# Editing a minibinder against YdeE

The target was YdeE, a transcriptional regulator from Paenibacillus, and the starting design was a 65-residue minibinder. All structures and binding effects described here were predicted by computer rather than measured in a laboratory.

Target sequence, possibly a single domain: MEPVLVKKERLVIVGFQQRVLPYDNAIPQLYGQWAERANEVDQVIPGRTFGVELVPSGSTREDGFEFVAGAKVMTESLVIPEGMITFVAEAGSYAVFTYRGTLGFIRTFIDRIYRDWLSPKWSVRAGYHMEVYDERFLGPFNEESIVEIWVPVTVNEAASIA

Starting design: MEKKTIKDMFKELAEVVEEAEEKGDVEEAYEAAMKVIEKYEHLEGFPNKSFLEGLIIYYLSSRRR

The two are predicted to dock like this:
């Protein structure tokens, strides 16, 4: 599937962060923790839940990564509830991939992004990506569920301007 | 009689979870879901069991509002 290249403004996400191993059951639990306490955060923009996977420089996803589950806020919050953090995705270009299916195979889909989808139009810009859940997510076991994967990229000027 | 597939597993899991939402029997739903997983965990293409368990727990708890 070909991604859509989109420019996005700076995103501030408030939520919970935890170090996890690949396929750790802590990842779904972190989304649950956010859902339980989301009402403590003023200025939450409704309609989307974000999962952010941050792989440290020089590491592989198999070594483990930081994961954030949370939501976008209107502005940077001055008061962050105890136990929560902020994550900032800087303004820039993204390759947006659309996953359709049960969440049982979402990890395989993401692995294929980094392994198989190469384009002269762009290159990966940062050490994170985001899983974005909106009203099209119909549950983890529904084959019709849709989840977007937002990968920060640099658009290659030679391919777009020549 | 028919060969079972991983696709069949997800259909059974969806049914178990849907029934739990209608009846409110979260503990029974979890046990039923884990039994479904046990039937399929030896099939080729089976997804990661720990992650799948986490998905079940999260979904059952989030649908109980």
């Amino acid at each position: 599937m070909e991604p859509v290249l989109v420019k996005k403004e700076r995103l501030v996400i408030v939520g919970f962060q935890q170090r996890v191993l690949p396929y750790d059951n802590a990842i779904p639990q972190l989304y649950g923790q956010w859902a339980e306490r989301a009402n403590e955060v003023d200025q939450v923009i409704p309609g989307r839940t974000f999962g952010v996977e941050l792989v440290p420089s020089g590491s592989t996803r198999e070594d483990g990564f930081e994961f954030v589950a949370g939501a976008k806020v209107m502005t940077e919050s001055l008061v962050i509830p105890e136990g929560m953090i902020t994550f900032v995705a800087e303004a820039g270009s993204y390759a947006v991939f659309t996953y359709r299916g049960t969440l049982g195979f979402i990890r395989t889909f993401i692995d294929r992004i980094y392994r198989d989808w190469l384009s002269p139009k762009w290159s990966v810009r940062a050490g994170y990506h985001m899983e974005v859940y909106d009203e099209r997510f119909l549950g983890p076991f529904n084959e019709e569920s849709i989840v977007e994967i937002w990968v920060p990229v640099t658009v290659n000027e030679a391919a777009s301007i020549a | 009689m028919e060969k079972k597939t991983i696709k069949d597993m997800f259909k059974e899991l969806a049914e178990v979870v849907e029934e739990a939402e209608e009846k409110g029997d979260v503990e029974e739903a979890y046990e039923a879901a884990m039994k479904v997983i046990e039937k399929y965990e030896h099939l080729e293409g089976f997804p990661n069991k720990s992650f799948l368990e986490g998905l079940i727990i999260y979904y059952l708890s989030s649908r109980r509002r």

The binder sat on the target through its first and third helices. On helix 1, I6 and F10 lay against the target's F105, K7 formed a salt bridge with its E143, and F10, L13 and V17 met its F141. From helix 3, L55, I56 and Y59 also reached that exposed ring, while F51, L55 and Y58 covered the target helix around P28. The binder's loop residue N48 rested on the target's Y23.

Each step edited the best design so far, called the incumbent, and was judged against it.

## 1. N48S and L52N

The binder's N48 lay against the target's Y23, and L52, on helix 3, grazed the target's F141. Following these edits, the target was predicted to be bound worse than by the incumbent. No reliable pose emerged. A shorter side chain at 48 or a polar one at 52 may have been responsible.

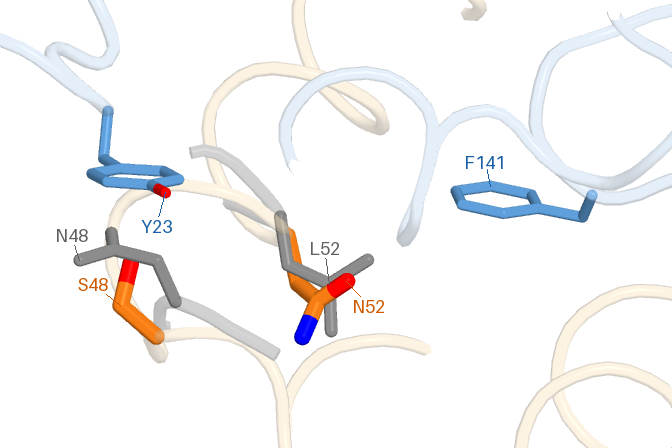
N48S and L52N near the target's Y23 and F141, overlaid on the earlier pose, with old side chains gray, new ones orange and target residues blue. Only one of the repeated predictions is pictured each time, with dashes for its possible hydrogen bonds; the text goes by what most predictions agree on, which may be fewer bonds.

## 2. A14P and P47M

A14, on helix 1, brushed the target's F141, and the loop residue P47 brushed its G104. Predicted binding was diminished by the pair. The variant's placement was uncertain. Proline lacks the backbone NH that a helix needs, making A14P a suspect, though P47M could also have loosened the loop.

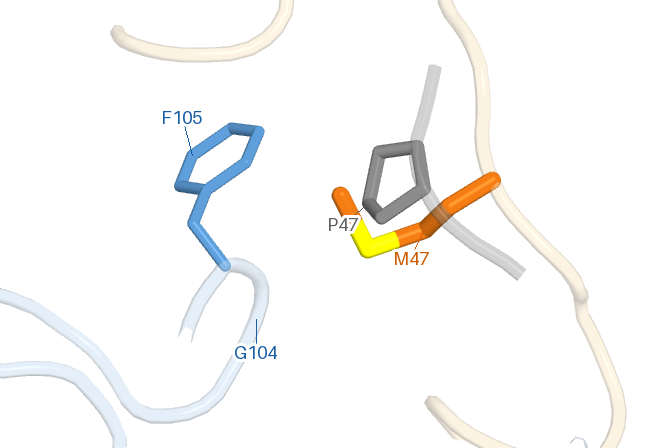
P47M beside the target's G104 and F105.

## 3. F10Q and L55F

F10 touched the target's T102, G104, F105 and F141, and L55 its P28, L103, P140 and F141. With both edits in place, the binder was predicted to underperform the incumbent. It found no dependable pose. Glutamine gave up an aromatic face on a largely nonpolar patch, and phenylalanine may have crowded the leucine's site.

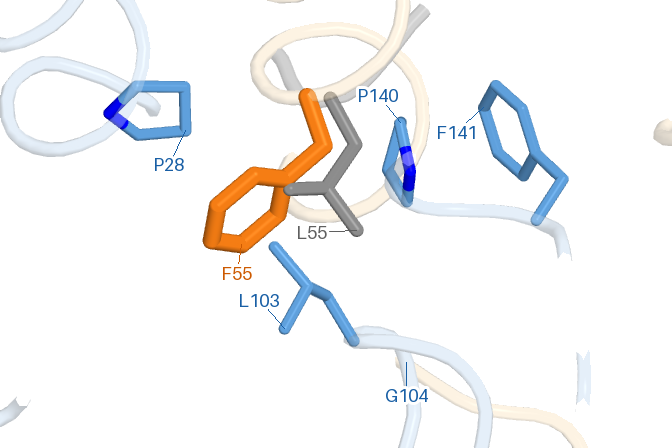
L55F among the target's P28, L103, P140 and F141.

## 4. S50D and F51Y

S50 lightly touched the target's Y23 and N25. F51 packed against the target's Y23, I27 and P28 and shared a backbone hydrogen bond with Y23. Set against the incumbent, the variant was a stronger predicted binder, and both edits were carried forward.

Y51 kept the packing and reached the target's R107, although the backbone bond was absent. D50 only skimmed the target's N25. Tyrosine's polar tip may suit an arginine neighbor, and aspartate often stabilizes the start of a helix, so either could have helped.

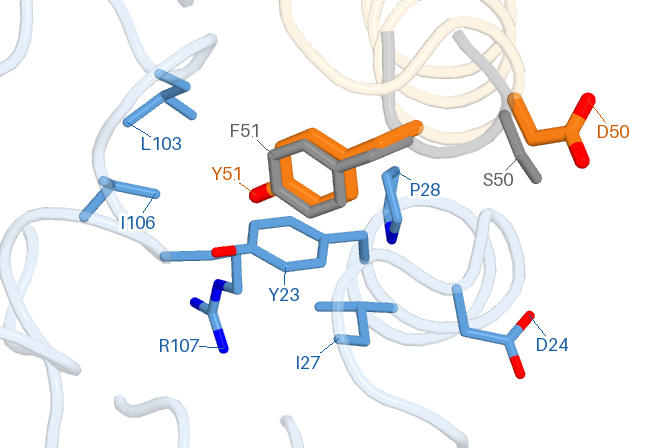
F51Y and S50D with the target's Y23, I27, P28 and R107.

## 5. L52I and L55A

L52 now just reached the target's G104, while L55 still lay among its P28, L103, P140 and F141. The modelled complex bearing these edits was likely much looser than the incumbent's. No trustworthy pose was obtained. Alanine probably left a hollow in the middle of the interface, though the isoleucine may have contributed.

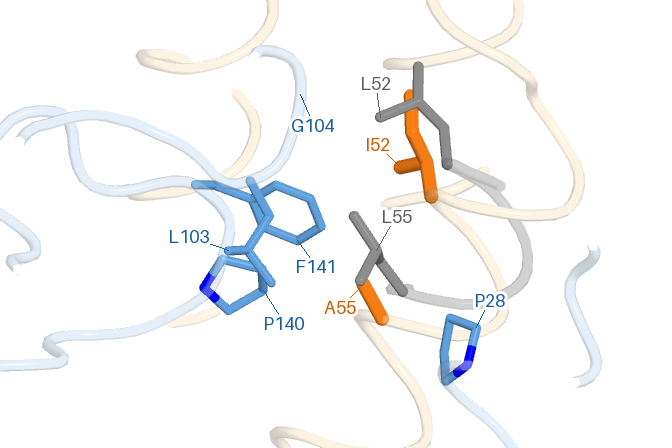
L55A and L52I near the target's P28, L103, G104 and F141.

## 6. A14I

The binder's small A14 made only glancing contact with the target's F141. Following A14I, the target was predicted to be bound far better, and the variant became the incumbent.

I14 packed properly against F141, presumably filling space that a methyl group had left open. Contacts also appeared farther away: P47 settled on the target's G104, I57 met its Q29, and Y51 regained the backbone bond to its Y23. This suggested that the whole binder was better seated.

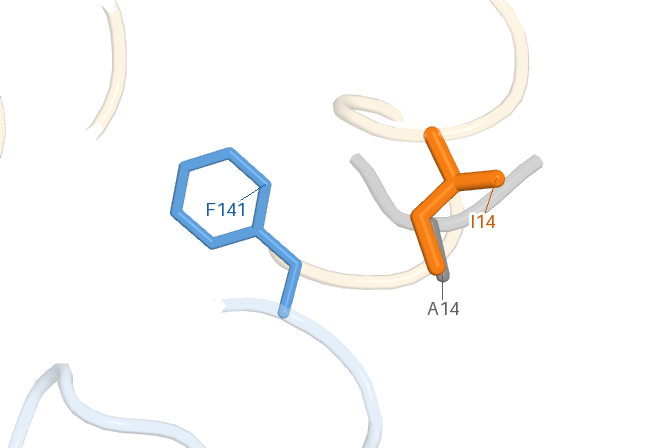
A14I against the target's F141.

## 7. L52H and Y59I

L52 had no consistent target contact in this incumbent, whereas Y59 lay on the target's P140 and F141. Computed binding was sharply diminished by these edits. The pose could not be established. Isoleucine may have lacked the reach and flat face to cover those rings, or histidine may have disturbed the binder's own packing.

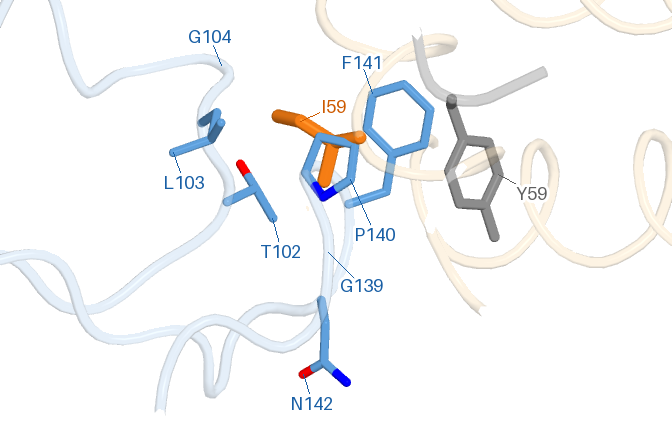
Y59I overlaid on the earlier pose, near the target's G139, P140 and F141.

## 8. I14G and G54Y

I14 packed against the target's F141, and G54, on helix 3, passed close to its N25, P28 and Q29. With these edits in place, the binder was predicted to fall far short of the incumbent. There was no convincing pose. Glycine removed the side chain that had helped in step 6, and tyrosine may have found no room against the target helix.

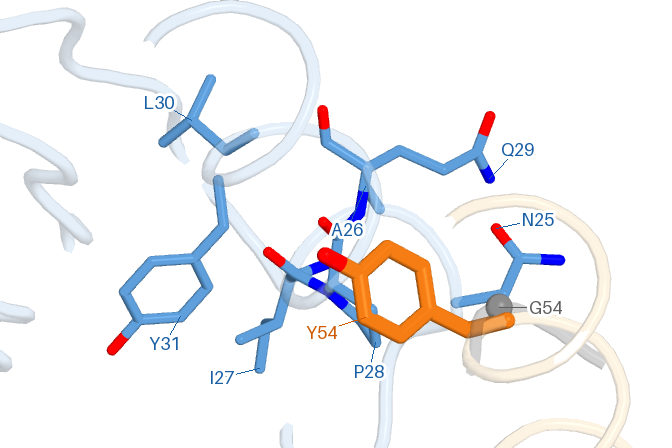
G54Y overlaid on the earlier pose, beside the target's N25, P28 and Q29.

## 9. I14F

This step changed only I14, whose contact was the target's F141. Compared with the incumbent, the variant was a much weaker predicted binder.

F14 touched the target's F141 and N142, and Y59 gained its G139. However, P47 left the target's G104 and F105, and Y51 lost its backbone bond. The ring was probably too large and shifted the binder, so position 14 seemed to need intermediate bulk.

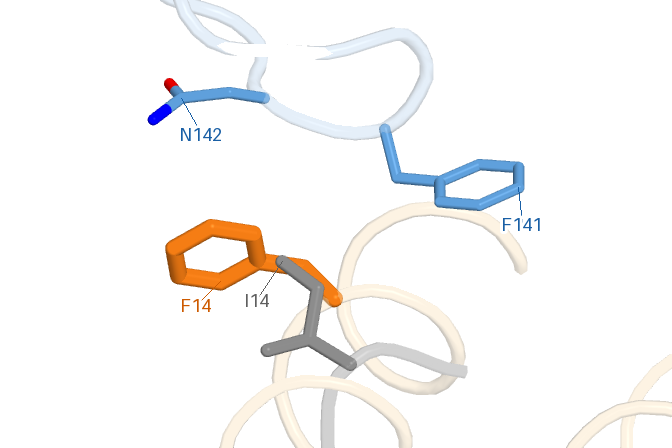
I14F beside the target's F141 and N142.

## 10. Y58L

The binder's Y58 spanned the target's P28, Y31, G32 and P140. The computed complex bearing Y58L was likely far looser than the incumbent's.

L58 retained only P28 and Y31, while the backbone bond of Y51 and the contact of I57 with the target's Q29 disappeared. Glycine leaves a flat spot on a helix, and a ring probably covered the target's G32 in a way that leucine could not.

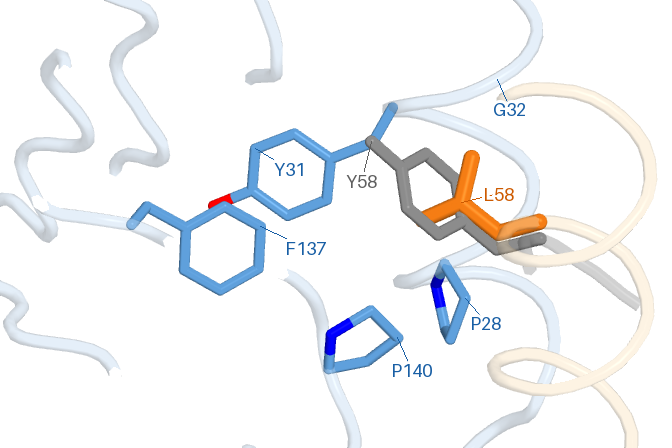
Y58L with the target's P28, Y31, G32 and P140.

## 11. Y51L and G54S

Y51 packed against the target's Y23, I27, P28, I106 and R107, besides making its backbone bond. G54 skirted the target's N25, P28 and Q29. Following these edits, the target was expected to be bound far worse. The variant had no well-defined pose. Leucine may have underfilled the ring's site, and even serine may have been crowded at 54.

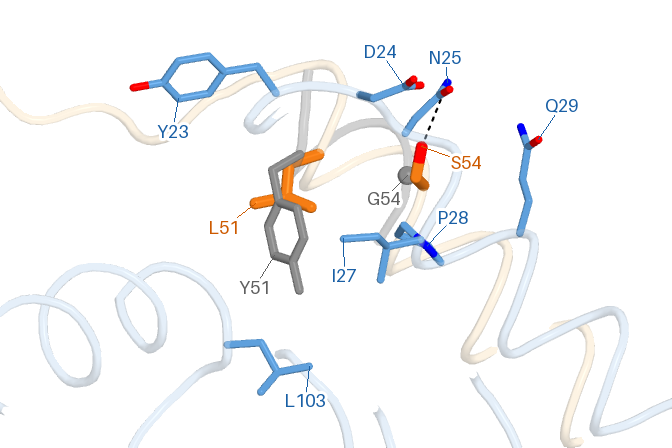
Y51L and G54S near the target's Y23, N25, I27 and P28.

## 12. E18D and S61A

Neither E18 on helix 1 nor S61 on helix 3 touched the target consistently. Predicted binding was enhanced by the pair, and both edits passed into the new incumbent.

The new residues made no steady contact either, so the interface did not explain the gain. Alanine favors helices more than serine does and may have steadied helix 3, but it was not tested alone.

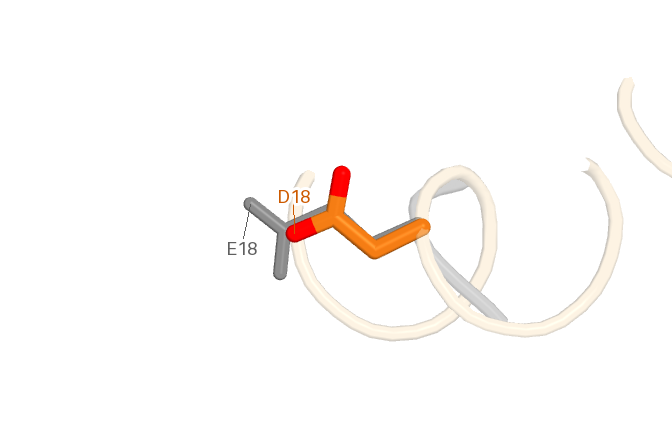
E18D, with no target residue near enough to be drawn.

## 13. I56V and S62L

I56 rested on the target's F141, and S62 had no lasting target contact. With these edits in place, the binder roughly matched the incumbent in predicted binding, and the incumbent stayed.

V56 still met F141, and L62 brushed the target's F137 and P140. Y58 lost the target's P140 and Y51 its backbone bond, so that bond was apparently not decisive by itself. Small gains and losses may have cancelled.

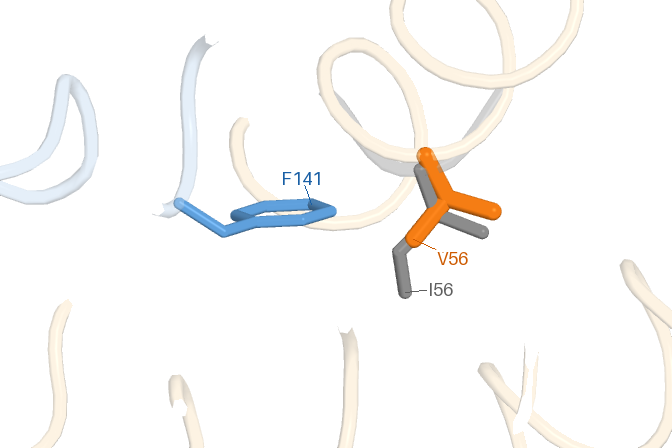
I56V against the target's F141.

## 14. K3E and N48D

K3, near the binder's N-terminus, made no regular target contact, while N48 lay on the target's Y23. Relative to the incumbent, the variant was a weaker predicted binder.

E3 stayed clear and D48 kept Y23, but Y51 lost its backbone bond and the target's I27, and I57 lost the target's Q29. Both edits made the binder more negative, which may have been unfavorable near the target's acidic D24 and E143.

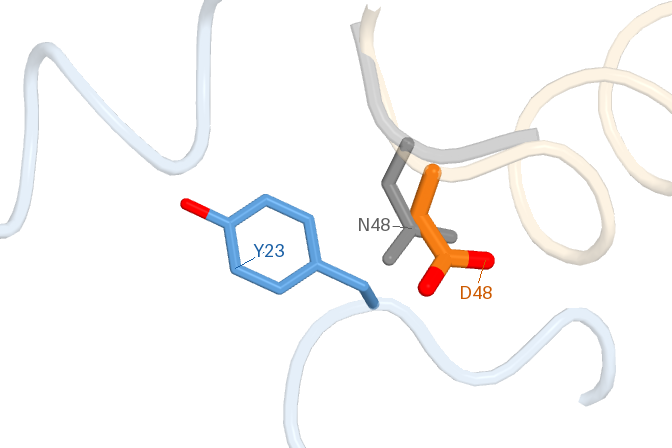
N48D beside the target's Y23.

## 15. Y58M

Y58 still covered the target's P28, Y31, G32 and P140. The modelled complex bearing Y58M was likely looser than the incumbent's.

M58 kept P28 and P140 but missed Y31 and G32, and Y51 lost its backbone bond. Like leucine, methionine covered only part of the site, which suggested that the ring's breadth mattered as well as its hydrophobicity.

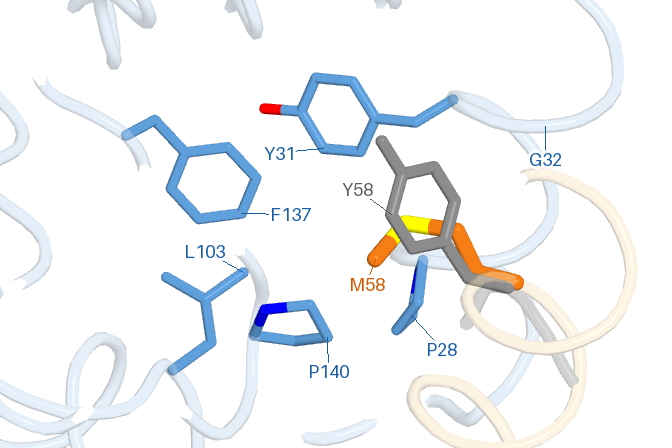
Y58M with the target's P28, Y31, G32 and P140.

## 16. L13F and P47L

L13 packed against the target's F141, and P47 against its G104 and F105. Following these edits, the target was predicted to be bound much worse.

Both replacements kept those partners. Elsewhere, K7 lost its salt bridge to the target's E143, F10 left its G104, and I57 left its Q29. Extra bulk at 13 could have displaced helix 1, or the loop could have missed proline's rigidity.

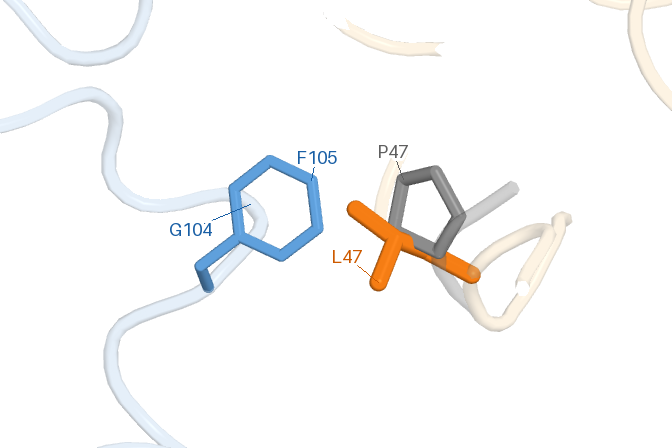
P47L beside the target's G104 and F105.

## 17. L55Y

In this incumbent, L55 sat among the target's P28, L103 and F141. Computed binding was greatly diminished by L55Y.

Y55 kept these partners and added the target's P140, yet Y51 lost its backbone bond and the target's I27, and I57 lost the target's Q29. The ring probably wedged helix 3 away. Together with the paired edits to phenylalanine and alanine, this pointed to a leucine-sized site.

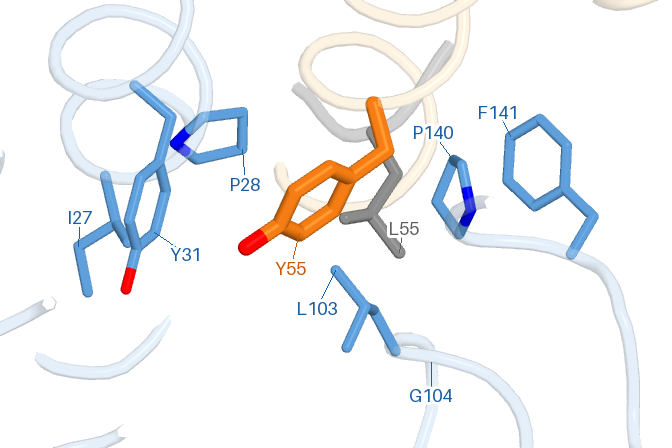
L55Y among the target's P28, L103, P140 and F141.

## 18. F10H and Y51W

F10 lay across the target's T102, G104, F105 and F141. Y51 contacted the target's Y23, I27, P28, I106 and R107. With both edits in place, the binder was predicted to underperform the incumbent by a wide margin.

H10 hydrogen-bonded to the target's T102 but lost G104 and F141. W51 bonded to the backbone of the target's L103 and touched its G104, but lost I106 and the bond to Y23. The K7 salt bridge also vanished, as did the contacts of I57 with the target's Q29 and Y58 with its P28. The new hydrogen bonds apparently could not repay the disrupted packing.

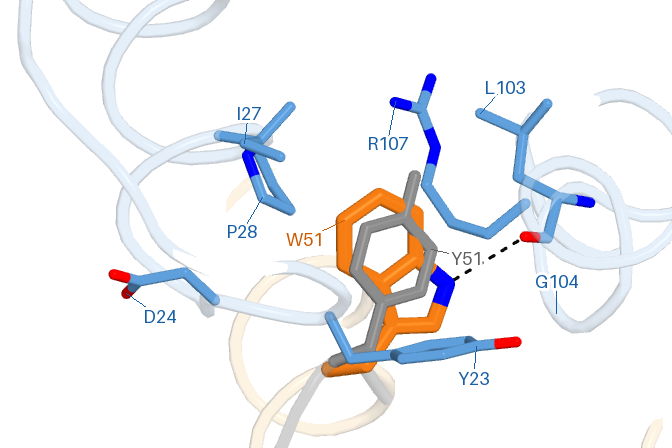
Y51W with the target's Y23, I27, P28, L103 and R107.

## The resulting design and what YdeE wants

The best design came from step 12 and carried A14I, E18D, S50D, F51Y and S61A. Its predicted binding was far better than the starting design's, and its interface was modelled with confidence.

Final design: MEKKTIKDMFKELIEVVDEAEEKGDVEEAYEAAMKVIEKYEHLEGFPNKDYLEGLIIYYLASRRR

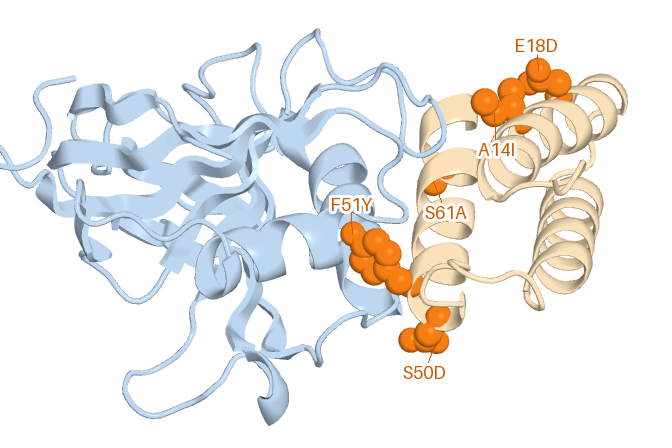
The final complex, with the target pale blue, the binder pale orange and side chains that differ from the start shown as orange spheres.

The predictions favored closely fitted nonpolar packing around the target's F141, supplied by the binder's F10, L13, I14, L55, I56 and Y59. Single edits gave the firmest evidence: isoleucine beat both alanine and phenylalanine at 14, and leucine beat tyrosine at 55. Along the target helix, binder position 58 preferred tyrosine's broad ring to leucine or methionine.

Paired edits gave more tentative support to phenylalanine at 10, tyrosine at 59, glycine at 54, and tyrosine at 51 between the target's Y23 and R107. At the rim, the best design kept P47 on the target's G104 and F105, a neutral N48 on its Y23, and K7 paired with its E143.

The predictions argued against oversized rings at 14 and 55, against removing the rings that covered broad patches, and, less certainly, against added negative charge at 3 and 48. A new contact or hydrogen bond was a poor bargain when it came with lost packing elsewhere.